Biochemist: The target is a PaaI family thioesterase: MGIRILEATPDRVTCEWDVSDKHHQSYGIVHGGVHSGVVETIASLGAALAARPRRVVGLENSTSFIRAIRTGRLHAEALPITRGRTTQVWEASIRDEHEHLVALGRVRLLCLDAERPLG

The starting design is a nanobody, numbered sequentially along its chain: QVQLQESGGGLVQAGGSLRLSCAASGRTSDVLQMGWFRQAPGKEREFVATILTFNDNTYYTDSVKGRFTISRDNAKNTVYLQMNSLKPDDTAVYYCAAAKNVRLDDLLPSDVAYWGQGTQVTVSS

How does it sit?

Structural biologist: Every structure and binding effect here is computed, not measured. In CDR3, V102 and L104 form backbone hydrogen bonds with target I3 and M1. In CDR2, F54 rests on the target's helical T41, S44 and L45, while D56 forms a salt bridge with target R55. CDR1's L32 also meets target L45. This design is our first reference, the best so far, on which each round builds.

Biochemist: What does N101→Y + L104→Y do in CDR3?

Structural biologist: It is predicted to diminish binding greatly. N101 originally hydrogen-bonds to target I5's backbone, and L104 contacts target M1, G37 and V38. The variant cannot be placed reliably, so the cause is unclear.

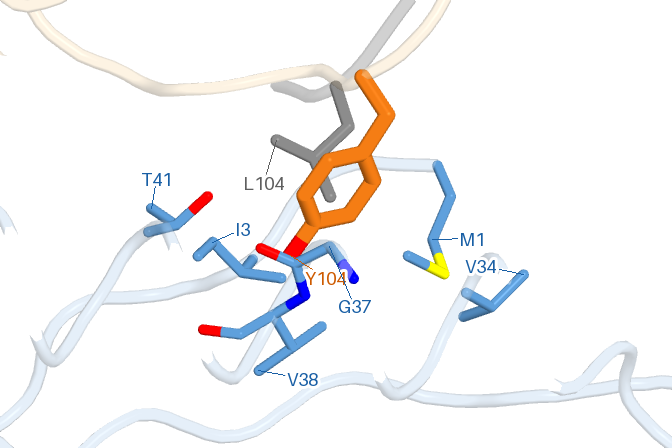
L104→Y near target M1, V38 and T41, with the old side chain gray, the new orange and target residues blue. The close-ups each come from a single predicted structure, whose polar contacts are dashed; only those that persist from model to model count as bonds in the text.

Biochemist: And F54→V + R103→Y + D105→M?

Structural biologist: Predicted affinity falls sharply, and no dependable pose emerges. Valine may cover the target helix less well than F54, but the two CDR3 mutations could also be responsible.

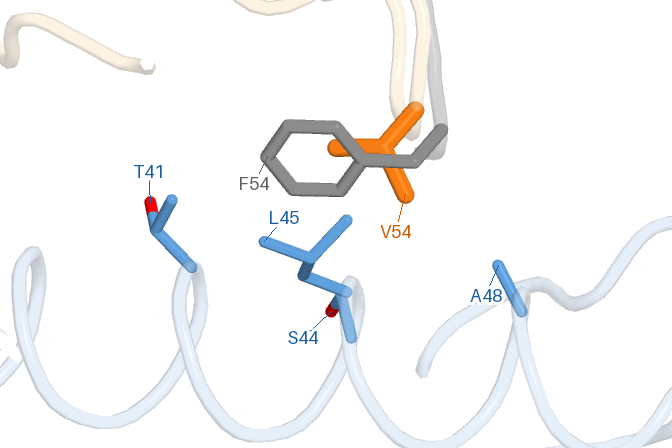
F54→V beside target T41, S44 and L45.

Biochemist: What about V102→L + L104→M?

Structural biologist: The predicted effect is negative. L102 keeps its backbone bond but shifts its packing from target I3 to I5. M104 loses the backbone bond to target M1, which may loosen the loop.

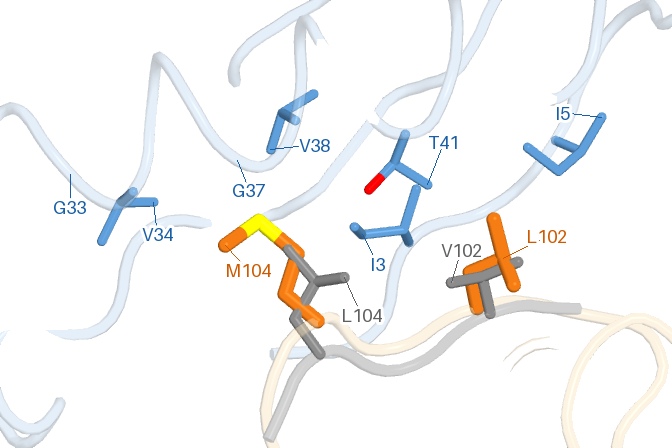
V102→L and L104→M near target I3, I5 and V38.

Biochemist: How does F54→Y + N101→L + R103→L fare?

Structural biologist: Predicted affinity is much lower. The original residues touch the target's helix and N-terminal stretch, but without a trustworthy pose I cannot say which contacts suffer.

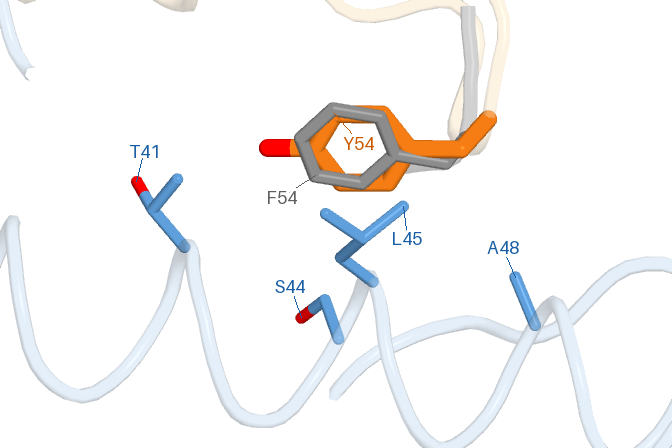
F54→Y beside target T41, S44 and L45.

Biochemist: And F54→L + N55→T + V102→M?

Structural biologist: That is predicted to be very harmful. It alters residues lying against the target's helix and I3 together, and the new placement is too uncertain to interpret.

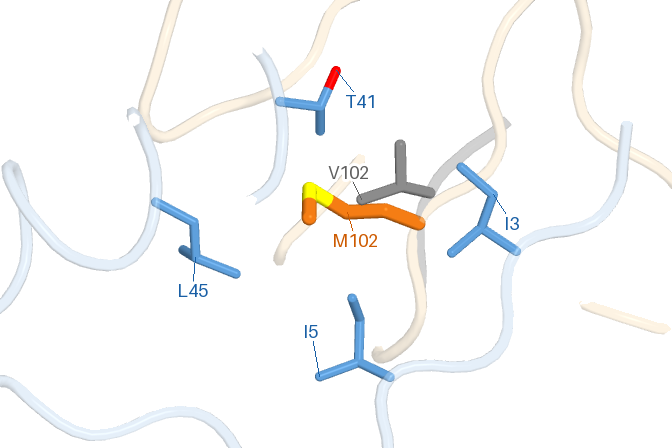
V102→M near target I3, I5 and T41.

Biochemist: What happens with F54→L + D56→Y + D105→L?

Structural biologist: Predicted affinity falls steeply. The binder gives up its ring on the helix and its charge partner for target R55. Either might matter, but no reliable pose settles it.

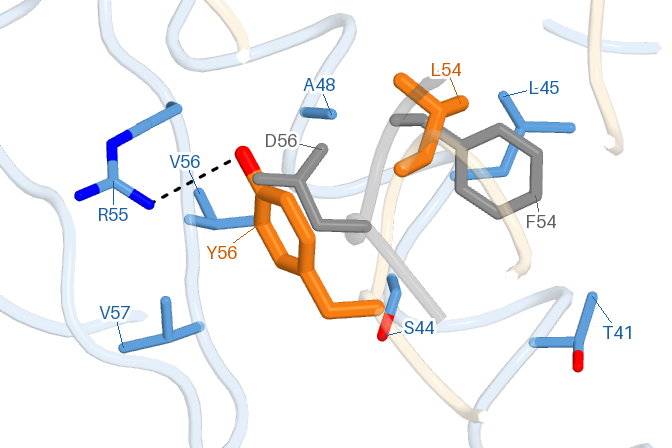
F54→L and D56→Y near target L45, R55 and V56.

Biochemist: And L52→M + V102→P + D105→V?

Structural biologist: The predicted effect is strongly negative. P102 retains the backbone bond with target I3, and binder positions 52 and 105 make no lasting contact before or after. Framework R72 approaches the similarly charged target R55, but the contacts hardly explain such a loss.

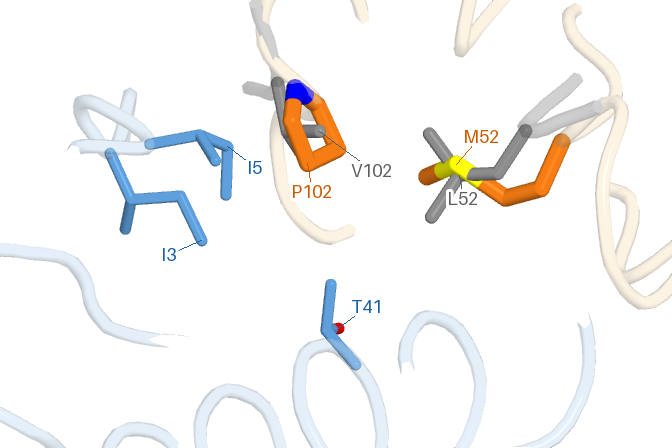
V102→P and L52→M with target I3, I5 and T41.

Biochemist: What of D56→Y + L104→F?

Structural biologist: This pair is predicted to boost binding and becomes the reference. Y56 trades the salt bridge for packing against target R55, V56 and L112, and new backbone bonds form nearby. F104 keeps its bond to target M1 and reaches I3 and T41, perhaps filling that largely nonpolar patch better. Neither mutation earns the credit alone.

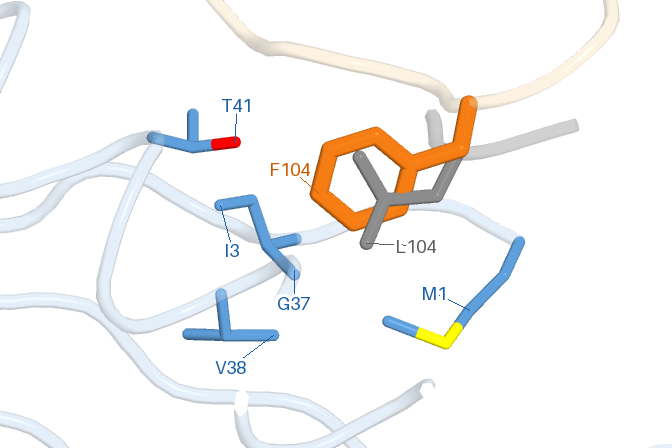
L104→F among target M1, I3, V38 and T41.

Biochemist: From there, L32→F + Y56→D + V102→I?

Structural biologist: Predicted affinity rises, making this the reference. F32 adds target A8 to its contacts with I5 and L45, while I102 extends from target I3 to I5 and T41. The restored D56 only grazes target R55, and the recently gained backbone bonds disappear, so added hydrophobic packing plausibly outweighs those losses.

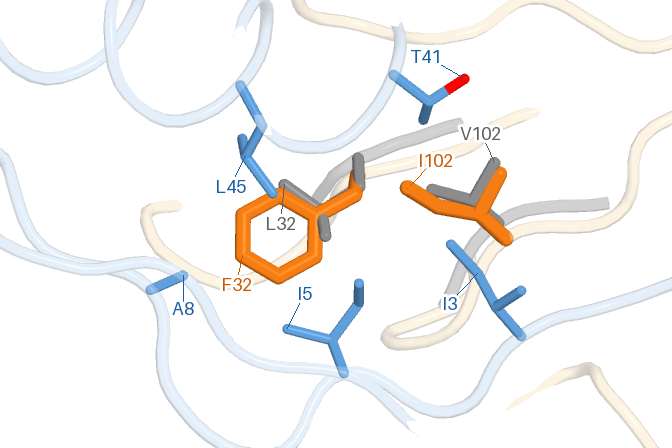
V102→I and L32→F near target I3, I5, A8 and L45.

Biochemist: How about S29→D + D30→G in CDR1?

Structural biologist: Predicted affinity is essentially unchanged, so the reference stays. Position 29 loses a faint touch on target R52, and position 30 has no steady contact either way.

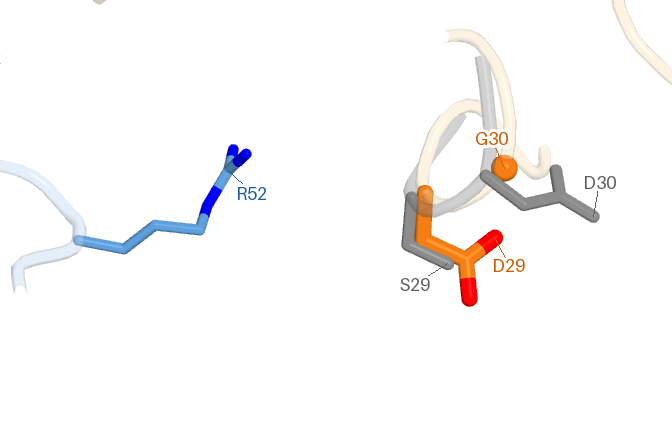
S29→D and D30→G near target R52.

Biochemist: And S29→L + N55→L?

Structural biologist: The predicted effect is positive, and both join the reference. The small polar residues only brush target R52 and S44, whereas the leucines settle against them. Arginine's hydrocarbon stem may suit a nonpolar neighbor like L29.

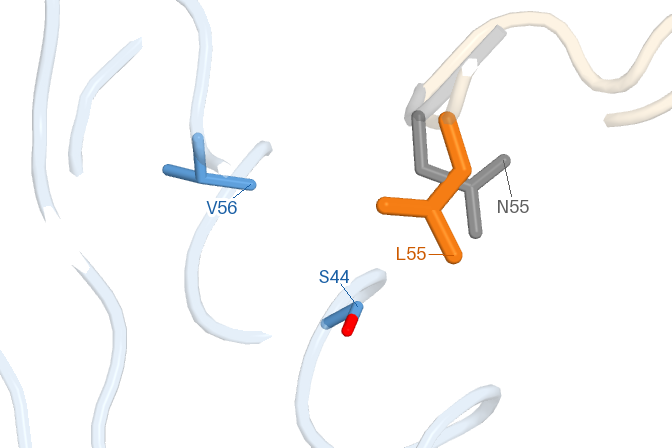
N55→L beside target S44 and V56.

Biochemist: What does F32→L + D56→T give?

Structural biologist: Much lower predicted affinity. L32 no longer reaches target A8, and neutral threonine cannot keep the salt bridge that D56 makes with target R55 in this reference.

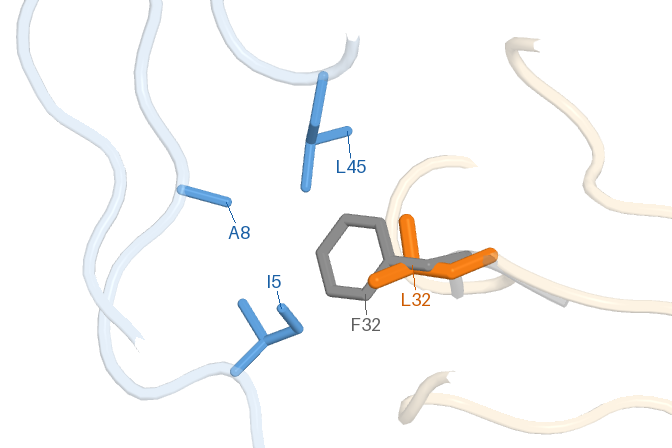
F32→L near target I5, A8 and L45.

Biochemist: And F54→L + I102→L?

Structural biologist: It is predicted to diminish binding severely. L102 keeps the same partners, but the pose shifts, with L54 leaving target T41 and S44 for L49 and R52. That suggests F54's ring helps position the binder on the helix.

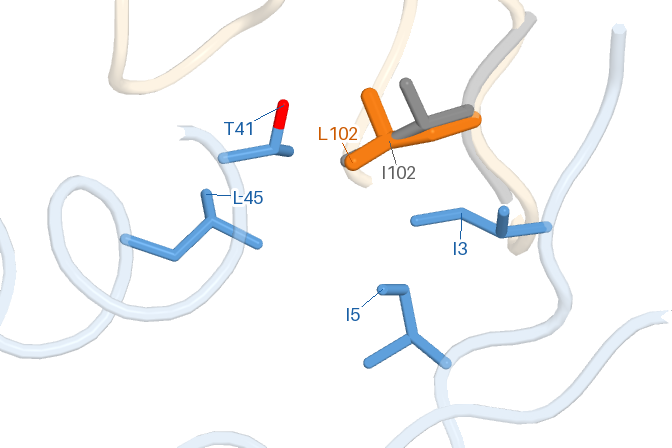
I102→L near target I3, I5 and T41.

Biochemist: What about F32→L + L55→I?

Structural biologist: This is predicted to be harmful. I55 still meets target S44, while L32 again loses target A8. The missing ring is a likely cause, though it is not isolated.

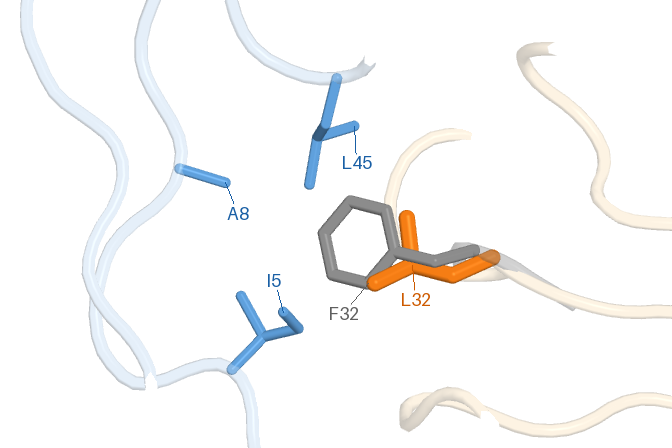
F32→L beside target I5, A8 and L45.

Biochemist: And L29→N + R103→H?

Structural biologist: Predicted affinity falls. N29 lets go of target R52. H103 gains a hydrogen bond to target M1's backbone, but its neighbors N101 and F104 lose theirs to the target, apparently a poor trade.

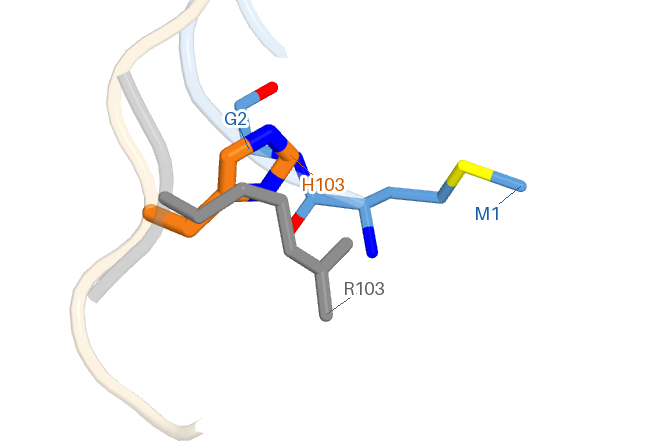
R103→H beside target M1 and G2.

Biochemist: How does D30→G + D105→G compare?

Structural biologist: It is predicted to be harmless but no help, so the reference stands. Position 30 stays out of contact, and D105's lost hydrogen bond to target M1 seems dispensable.

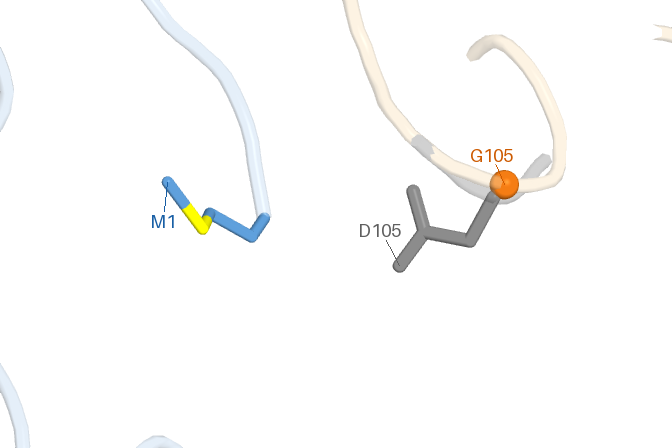
D105→G near target M1.

Biochemist: What about F54→S + D56→W + F104→W?

Structural biologist: Predicted affinity is far lower. W104 adds a hydrogen bond to target T41, but S54 only skims the helix and W56 replaces the salt bridge with packing on target R55. The CDR2 losses may dominate.

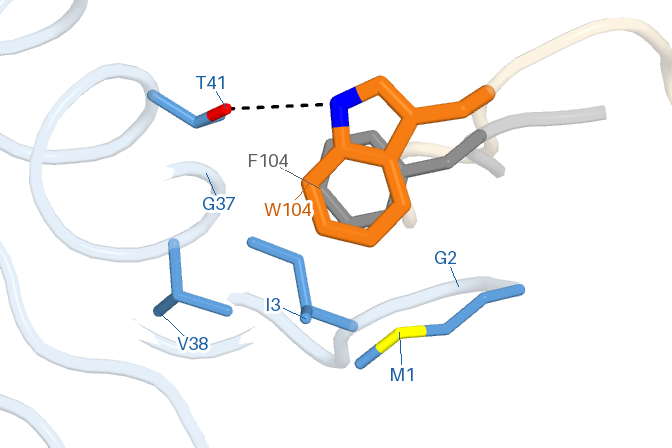
F104→W among target M1, I3, V38 and T41.

Biochemist: And L55→G + R103→T + F104→Y?

Structural biologist: The predicted effect is heavily negative. Glycine removes the side chain lying on target S44, and tyrosine adds a hydroxyl to a ring in mostly nonpolar surroundings. With no credible pose, both explanations are tentative.

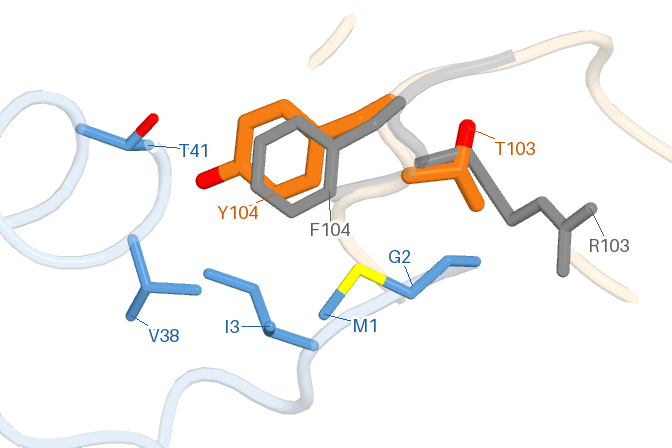
F104→Y and R103→T, laid onto the reference pose, near target M1, I3 and T41.

Biochemist: Which design comes out best?

Structural biologist: The one carrying S29→L + L32→F + N55→L + V102→I + L104→F, with a confidently modelled interface and far higher predicted affinity than the start: QVQLQESGGGLVQAGGSLRLSCAASGRTLDVFQMGWFRQAPGKEREFVATILTFLDNTYYTDSVKGRFTISRDNAKNTVYLQMNSLKPDDTAVYYCAAAKNIRFDDLLPSDVAYWGQGTQVTVSS

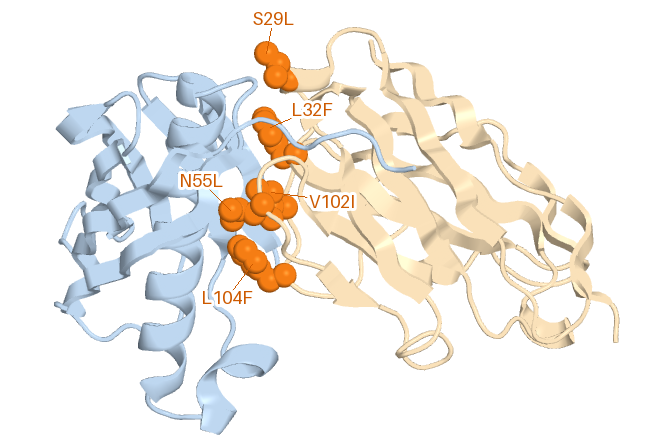
The final complex, target pale blue and binder pale orange, with mutated side chains as orange spheres.

Biochemist: So what does this target want from a binder?

Structural biologist: The predictions favor a CDR3 that hydrogen-bonds to the backbone of target M1, I3 and I5, with N101 retained, a branched hydrophobic I102 and an aromatic F104. They favor phenylalanines at binder positions 32 and 54 against target L45, leucines at 29 and 55 against target R52 and S44, and an acidic D56 facing target R55, although tyrosine also appears there in an improved design. Binder positions 30 and 105 seem to tolerate glycine.

They disfavor shrinking F32, disturbing CDR3's backbone pairing, replacing F54 or putting tyrosine at 104. Because the mutations always come in combinations, each preference remains an inference.